# Side-chain replacements in a minibinder against SecB

The target was SecB, a bacterial chaperone that holds proteins unfolded for export. Its site comprised an exposed strand and a neighbouring helical surface.

Target sequence: MTENAQAAQPVFSIEKLYVKDLSLEVPNAPKIFLDRENPQINVQLRTEASNVDEGVFEVTLTVTVSSKLPEDRTVFLVEVAQAGIFQIRNIPEGDLEAVMMIGCPNILFPYARESVSDAITRAGFQPVVLAPVNFESLYQAQQQQQAAAAAQAGELPIQ

Starting 70-residue minibinder: LEPISRDDLTPEELAIVEERLGGKDAEPYFFREDVEDDDDGDDYYYIQANAFYRDKNGNLVNDQRIFRRQ

Predicted starting complex, target first:
Amino acid sequence: MTENAQAAQPVFSIEKLYVKDLSLEVPNAPKIFLDRENPQINVQLRTEASNVDEGVFEVTLTVTVSSKLPEDRTVFLVEVAQAGIFQIRNIPEGDLEAVMMIGCPNILFPYARESVSDAITRAGFQPVVLAPVNFESLYQAQQQQQAAAAAQAGELPIQ
Amino acid sequence: LEPISRDDLTPEELAIVEERLGGKDAEPYFFREDVEDDDDGDDYYYIQANAFYRDKNGNLVNDQRIFRRQ
């Protein structure tokens, strides 16, 4: 048992990092540059993990940043899909999800953040520095939701 | 880190969340994250709307919308 159960060493490596999609829109130029009101910044994050081959995954962090003035007037819209190809092997299946939903997006985020900032600057606006994102809290929240759902599904209630 | 409900979102924020979840394949869950700024800036917090699911192609997806409040 123990002699034959010696676990292989965990493998985590980055094979490639690339921008899968980059878009920038300034739909209300040029008049929007005359407006001095403070826009509201909204951020959307989307992490997608797909299996490309045995032990090989593409993880894509898509960041969408919109800047809007009142009455839904868009100052700019930026979307960056920052991707990486990761080898992830010899890790318990339960940990694989965490690696892809915490570890990988943490690696991708600085690249996505730089691409977003660069795009906004090229559009003629002050750069927006994305606030740090707590991918661990996002994943823990999902785990808590799953546990609560299992409890409500009638798994052996105390009374 | 603090769980909240959709009652804590403004109608404008809820409209944005509903656009993301148009298919309703995953029920959203919400968190509040307080950020303490020790300089002269105002304290602020984030309201986060999240959905975690496996899409039709089997890909694992974590969707998130972040709203900053003071």
């Amino acid at each position: 048992m123990t002699e034959n159960a010696q676990a292989a060493q965990p493998v985590f490596s980055i094979e490639k990092l690339y921008v899968k999609d980059l878009s920038l829109e300034v739909p209300n130029a040029p008049k929007i540059f005359l407006d001095r009101e403070n826009p509201q910044i909204n951020v959307q994050l989307r992490t997608e993990a797909s299996n490309v081959d045995e032990g090989v995954f593409e993880v894509t962090l898509t960041v969408t940043v919109s800047s809007k003035l009142p009455e839904d007037r868009t100052v700019f819209l930026v979307e960056v899909a920052q991707a990486g190809i990761f080898q992830i092997r010899n890790i318990p299946e339960g940990d694989l999800e965490a690696v892809m939903m915490i570890g990988c997006p943490n690696i991708l985020f600085p690249y996505a953040r730089e691409s977003v900032s660069d795009a906004i600057t090229r559009a003629g606006f002050q750069p927006v520095v994305l606030a740090p994102v707590n991918f661990e809290s996002l994943y823990q929240a999902q785990q808590q939701q799953q546990a609560a759902a299992a409890a409500q599904a009638g798994e052996l209630p105390i009374q | 880190l603090e769980p909240i409900s959709r009652d804590d979102l403004t109608p404008e924020e809820l409209a944005i969340v509903e656009e993301r979840l148009g298919g309703k394949d995953a029920e959203p869950y919400f968190f509040r994250e307080d950020v303490e700024d020790d300089d002269d800036g105002d304290d602020y917090y984030y309201i986060q709307a999240n959905a975690f699911y496996r899409d039709k192609n089997g890909n694992l997806v974590n969707d998130q919308r972040i709203f900053r409040r003071q």

All structures were computed, and calculation rather than experiment decided whether a replacement strengthened, weakened or maintained binding. Each variant was compared with the parent sequence, the best design up to that point, and replacements were carried forward only where stated.

## Glutamate in place of Phe52 and Arg65

With both glutamates in the binder, predicted binding worsened greatly, and no reliable complex emerged. Phe52 had rested against target Glu97, Met101 and Gln142, while Arg65 had hydrogen-bonded to target Gln44. Trading an aromatic ring for a negative charge near Glu97 was plausibly costly, although neither replacement was tested alone.

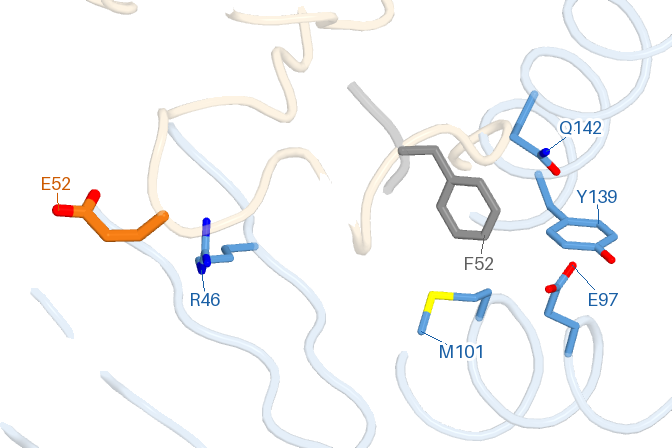
Glutamate (orange) in place of Phe52 (gray), overlaid on the parent pose, with target Arg46, Glu97, Met101, Tyr139 and Gln142 in blue. Only one of the repeated predictions is pictured each time, with dashes for its possible hydrogen bonds; the description keeps to bonds found in a majority of the models.

## Valine in place of Asp63, methionine in place of Gln64

Essentially no effect on affinity was expected from this pair. Val63 exchanged a salt bridge to target Arg46 for packing against Gln44 and Arg46. Met64 kept the contacts with target Leu45 and Leu138 and also reached Val133. A hydrophobic gain may have offset an electrostatic loss.

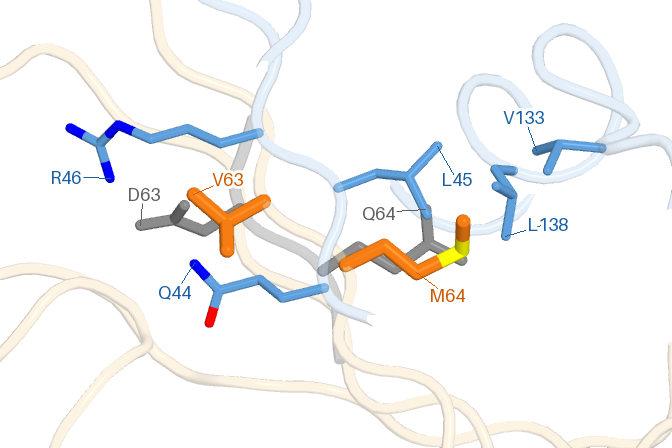
Valine and methionine in place of Asp63 and Gln64, with target Gln44, Leu45, Arg46, Val133 and Leu138.

## Phenylalanine in place of Asn59, methionine in place of Leu60

In this variant, the modelled interaction was weakened, and the binder's placement became uncertain. Asn59 had touched target Ser50. Leu60 had paired with the backbone of target Ala49 while leaning against Glu97 and Met101, a junction of strand and helix that may not have suited the new shapes.

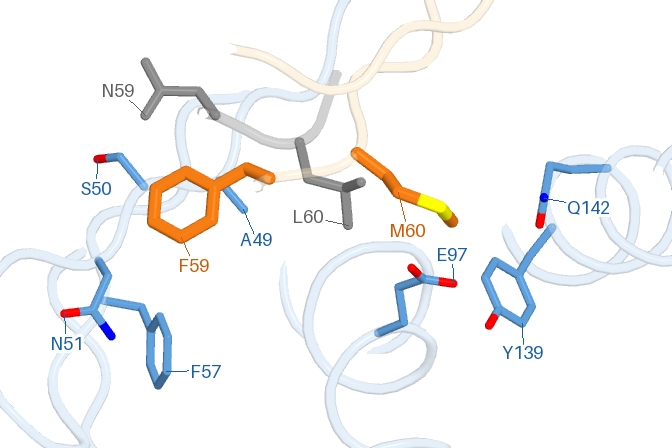
Phenylalanine and methionine in place of Asn59 and Leu60, overlaid on the parent pose, with target Ala49, Ser50, Asn51, Phe57, Glu97, Tyr139 and Gln142.

## Histidine in place of Phe52, leucine in place of Val61

When these replacements were made, predicted binding fell sharply, leaving no dependable pose. Histidine is more polar than phenylalanine and may have suited target Met101 less well. Val61 had lain against target Arg46 and Glu48, and leucine favors strands less than valine does, so either change could have contributed.

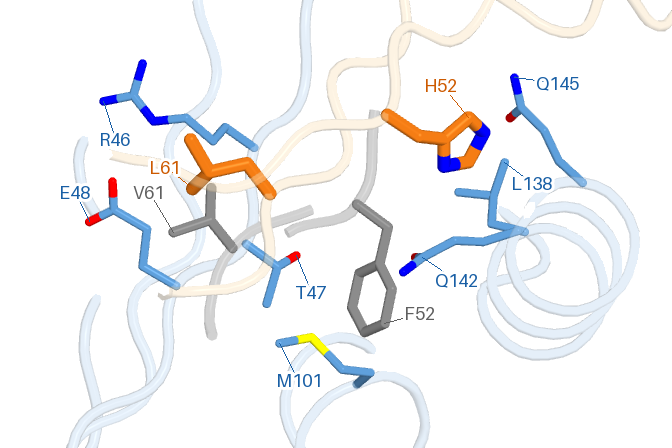
Histidine and leucine in place of Phe52 and Val61, with target Arg46, Thr47, Glu48, Met101, Leu138, Gln142 and Gln145.

## Methionine in place of Glu27, isoleucine in place of Phe67

The computed binding verdict on this pair was much worse, and the binder could not be placed with confidence. Glu27 had only grazed target Gln145, as Phe67 had target Asn42. Such light contacts did not explain the loss.

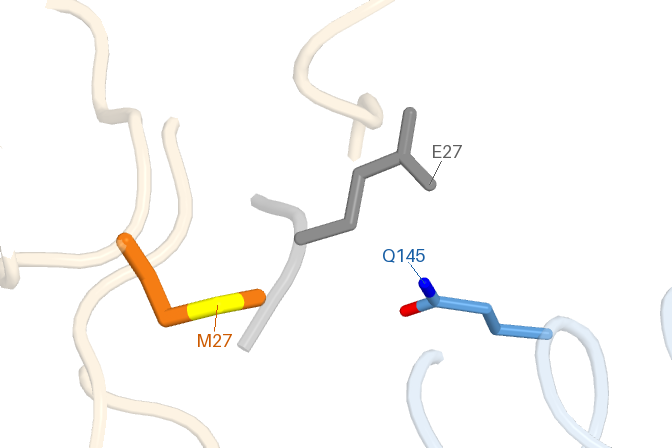
Methionine in place of Glu27, overlaid on the parent pose, with target Gln145.

## Serine in place of Arg65, arginine in place of Phe67

The expected effect on affinity was strongly detrimental, with no trustworthy bound arrangement. Arg65 had lain along target Gln44 and hydrogen-bonded to it. Both replacements flanked binder Ile66, the backbone partner of target Val43, and may have unsettled that end of the strand.

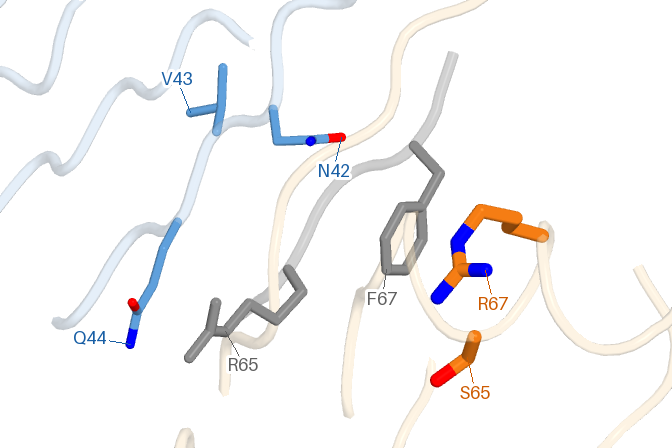
Serine and arginine in place of Arg65 and Phe67, overlaid on the parent pose, with target Asn42, Val43 and Gln44.

## Isoleucine in place of Gln64

In the Ile64 variant, the predicted interaction was greatly strengthened. Isoleucine retained the backbone hydrogen bond to target Leu45 and the packing against Leu45 and Leu138, and added Phe135. A nonpolar, beta-branched residue probably suited both this hydrophobic patch and the strand, which might explain why unbranched methionine had brought no gain alongside Val63.

Elsewhere, binder Leu1 reached target Leu138 and Ala141, and binder Pro3 met target Gln145, although binder Arg65 lost its hydrogen bond. This variant became the parent sequence.

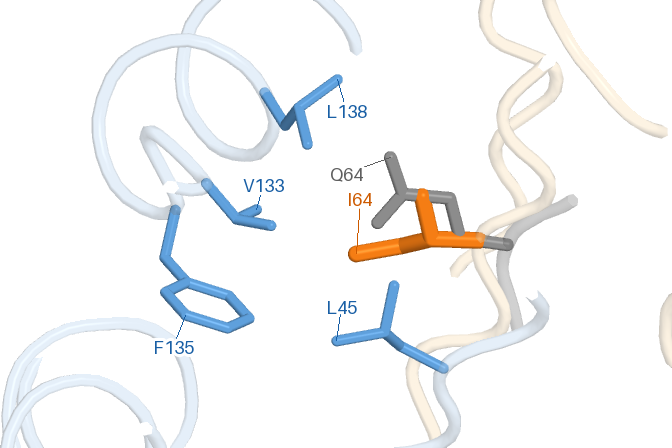
Isoleucine in place of Gln64, with target Leu45, Val133, Phe135 and Leu138.

## Isoleucine in place of Phe31

With isoleucine here, computed binding went down. Phe31 had covered target Ala141, Gln142 and Gln145, whereas Ile31 only brushed Leu138 and Ala141. The smaller side chain apparently could not span the helix face, and a new hydrogen bond from binder Tyr29 to the target Leu138 backbone did not compensate.

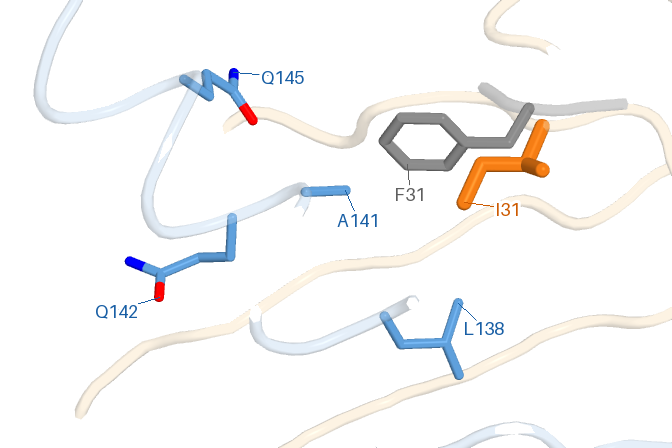
Isoleucine in place of Phe31, with target Leu138, Ala141, Gln142 and Gln145.

## Tyrosine in place of Leu1

Predicted binding worsened with Tyr1 in the binder. Tyrosine stayed against target Ser137 and Leu138 and hydrogen-bonded to the Asn134 backbone, but left Ala141, while binder Pro3 lost target Gln145. The larger ring may have shifted the terminal loop at a cost exceeding the new bond's worth.

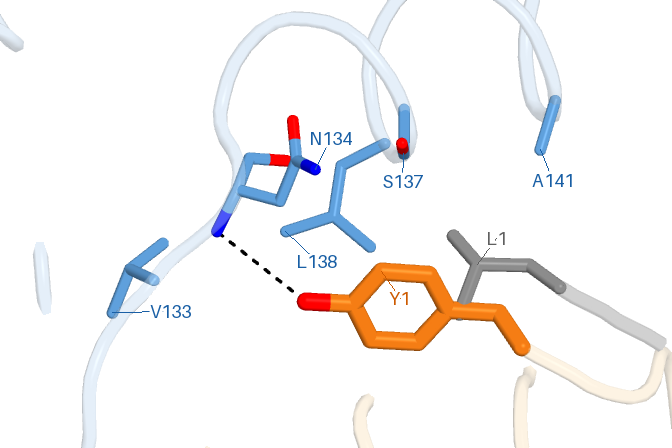
Tyrosine in place of Leu1, with target Val133, Asn134, Ser137, Leu138 and Ala141.

## Serine in place of Glu27

The modelled effect of Ser27 on affinity was severely detrimental. Both side chains merely skimmed the target, so direct contacts offered no explanation. Binder Leu1, Pro3 and Phe31 all lost some packing against the target helix, suggesting that glutamate helped position the surrounding structure.

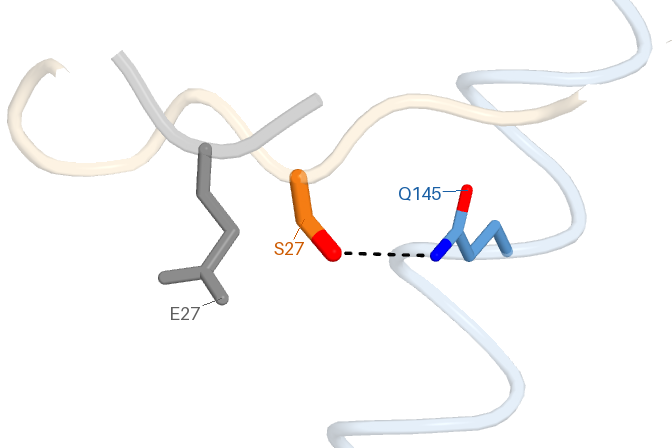
Serine in place of Glu27, with target Gln145.

## Phenylalanine in place of Tyr46

In the Phe46 variant, the computed interaction was weakened, even though the ring settled against target Ala131, which tyrosine had scarcely reached in the parent sequence. The contacts did not account for this; the missing hydroxyl may have mattered within the binder.

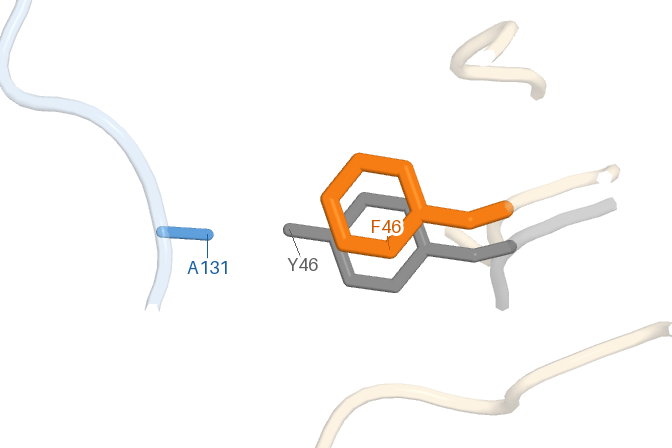
Phenylalanine in place of Tyr46, with target Ala131.

## Glutamine in place of Leu1, serine in place of Asn50

When both were introduced, predicted binding stayed about level. Gln1 kept target Ser137 but released Leu138 and Ala141, and binder Ser50 lacked asparagine's hydrogen bond to target Gln142. Binder Phe31 and Phe52 gained contact with target Leu138, perhaps balancing those losses.

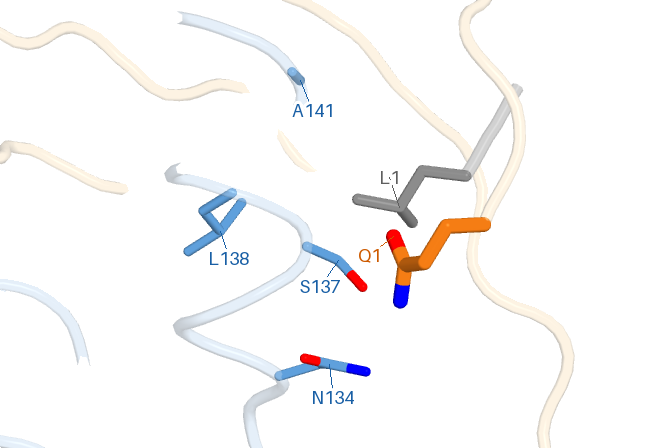
Glutamine in place of Leu1, with target Asn134, Ser137, Leu138 and Ala141.

## Asparagine in place of Glu2, glycine in place of Arg20

The verdict on this pair was far poorer predicted binding. Neither residue at position 2 held a lasting target contact. Arg20 had lightly touched target Gln44, and Gly20 formed a backbone hydrogen bond to it, but binder Leu1, Pro3 and Phe31 lost some packing. Glycine may have destabilized the binder's helix, though its effect was not isolated.

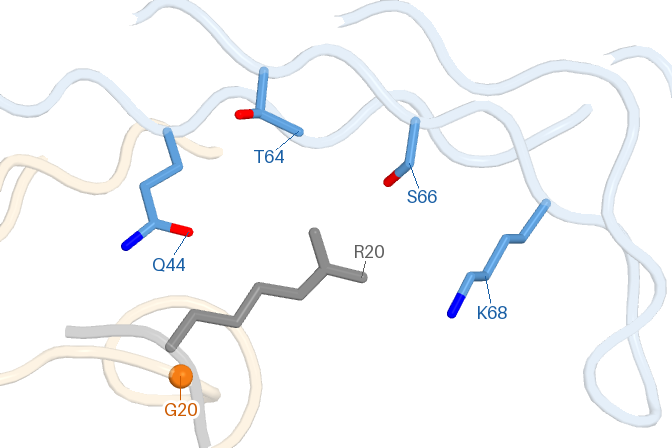
Glycine in place of Arg20, with target Gln44, Thr64, Ser66 and Lys68.

## Tyrosine in place of Phe31, aspartate in place of Glu33

These replacements were highly detrimental to expected affinity, and no convincing complex was obtained. Phe31 had sat against target Ala141, Gln142 and Gln145, where an added hydroxyl might not have fitted. Glu33 had no persistent target partner, but an indirect role remained possible.

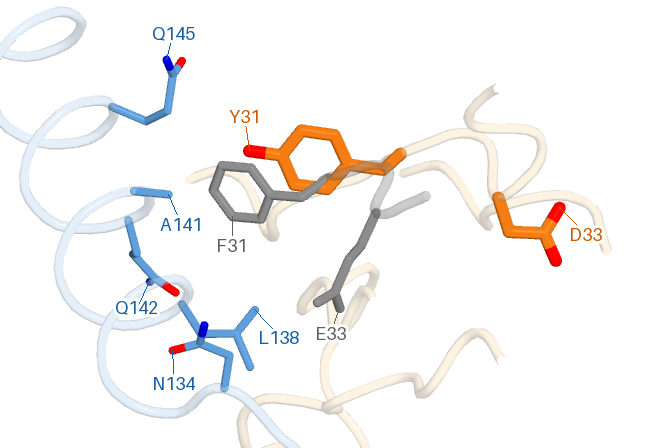
Tyrosine and aspartate in place of Phe31 and Glu33, overlaid on the parent pose, with target Asn134, Leu138, Ala141, Gln142 and Gln145.

## Glutamine in place of Pro3, tyrosine in place of Asn62

In this variant, the predicted interaction was greatly weakened and the pose was unresolved. Pro3 had contacted target Gln145, and Asn62 had paired with the backbone of target Thr47. A looser terminal loop or a ring crowding the paired strands could have been responsible.

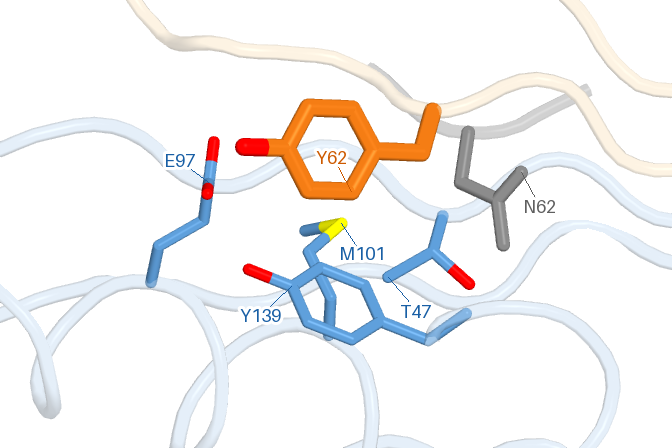
Tyrosine in place of Asn62, overlaid on the parent pose, with target Thr47, Glu97, Met101 and Tyr139.

## Proline in place of Asp63

With proline here, modelled binding dropped steeply, and no reliable placement remained. Asp63 had formed a salt bridge with target Arg46, but the earlier valine variant had given that up without net harm. The likelier cause was distortion of the pairing strand, since proline restricts the backbone and lacks an amide hydrogen.

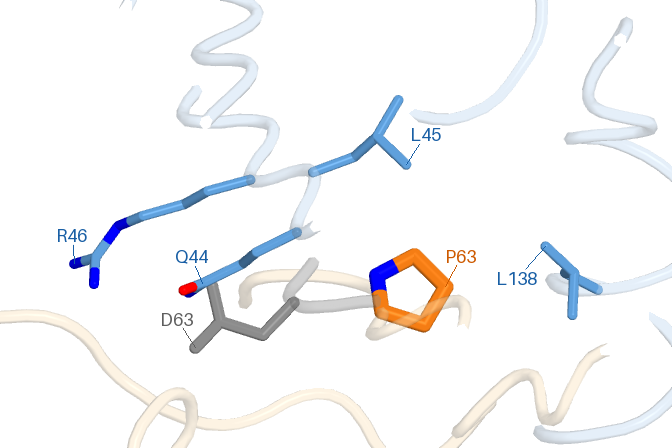
Proline in place of Asp63, overlaid on the parent pose, with target Gln44, Leu45, Arg46 and Leu138.

## Valine in place of Asn50 and Arg65

With both valines in the binder, predicted binding improved. Val50 lay against target Gln142 where asparagine had hydrogen-bonded. Val65 maintained contact with target Gln44, which binder Arg20 now also engaged through packing and a hydrogen bond. Valine's preference for strands may have helped, a property weaker in the glutamate and serine tried at position 65. Neither replacement could be credited alone, and both entered the parent sequence.

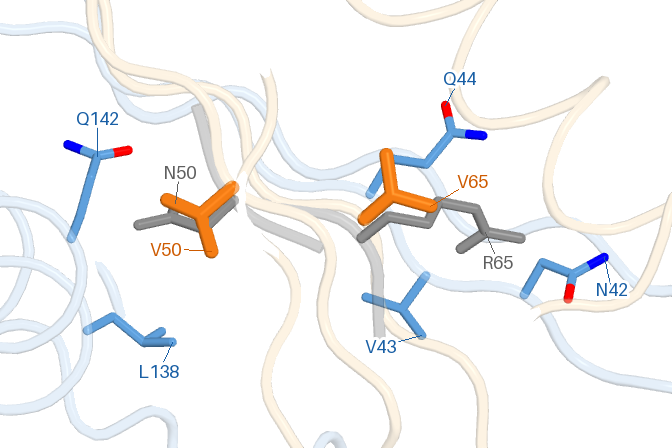
Valine in place of Asn50 and Arg65, with target Asn42, Val43, Gln44, Leu138 and Gln142.

## Tyrosine in place of Gln48, serine in place of Val50

The computed effect of this pair on affinity was beneficial. Tyr48 met target Leu138, as glutamine had, but offered a broader nonpolar face, and binder Ser50 restored a hydrogen bond to target Gln142. New hydrogen bonds joined the binder's Phe52 backbone to target Gln146 and binder Asp63 to target Gln44, while Ile64 lost side-chain contact with target Leu45 and Phe135.

Serine at position 50 had earlier been part of a neutral pair, so the gain may have depended on the ring or on the combination. Both replacements were carried forward.

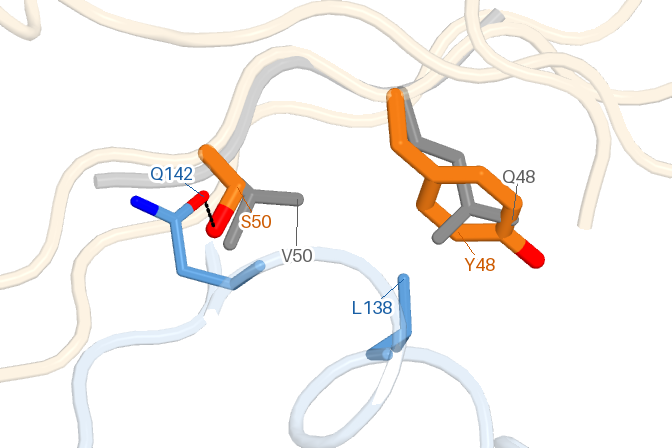
Tyrosine and serine in place of Gln48 and Val50, with target Leu138 and Gln142.

## Alanine in place of Arg20, serine in place of Phe67

In this variant, the modelled interaction was weakened. Arg20 had rested on target Gln44 and hydrogen-bonded to target Ser66, whereas alanine hardly reached Gln44. Position 67 stayed in marginal contact with target Asn42, but binder Ile66 lost its packing against target Val43. Either loss could have mattered.

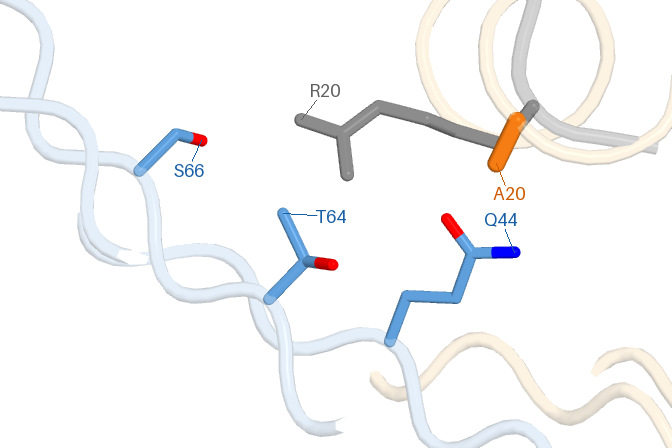
Alanine in place of Arg20, with target Gln44, Thr64 and Ser66.

## The final design and what SecB wanted from a binder

The best design carried tyrosine in place of Gln48, serine in place of Asn50, isoleucine in place of Gln64 and valine in place of Arg65. Its predicted binding was far better than that of the start, and its interface was modelled with confidence.

Final sequence: LEPISRDDLTPEELAIVEERLGGKDAEPYFFREDVEDDDDGDDYYYIYASAFYRDKNGNLVNDIVIFRRQ

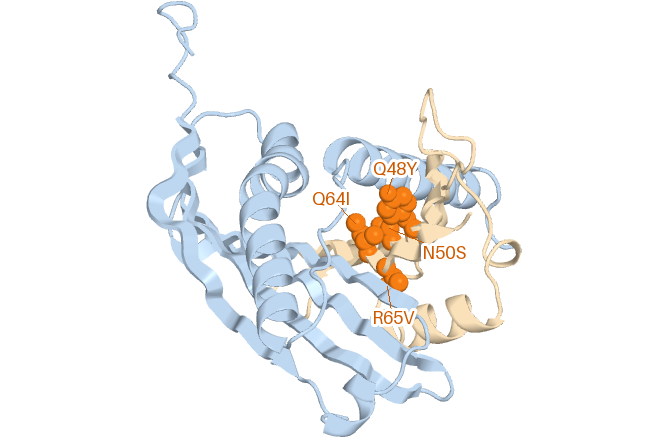
The final complex, with SecB pale blue, the binder pale orange and side chains differing from the start as orange spheres.

The predictions favored a binder strand that paired with the target's, joining the backbones of binder Leu60, Asn62, Ile64 and Ile66 to target Ala49, Thr47, Leu45 and Val43. The clearest preference was for a branched hydrophobic residue at position 64, facing target Leu138. Alongside, binder Asp63 complemented the charge of target Arg46, while compact Val65 and long, polar Arg20 met target Gln44.

Against the target helices, the predictions favored leucine at binder positions 1 and 60, phenylalanine at 31 and 52, and an aromatic residue at 48 together with a small hydrogen-bonding one at 50. They disfavored proline in the pairing strand, isoleucine at 31, tyrosine at 1 and, in paired replacements only, polar residues at 52 or very small ones at 20. They also favored retaining binder Glu27, Tyr46 and, less certainly, Phe67, so light contact with the target was a poor guide to which residues could be replaced.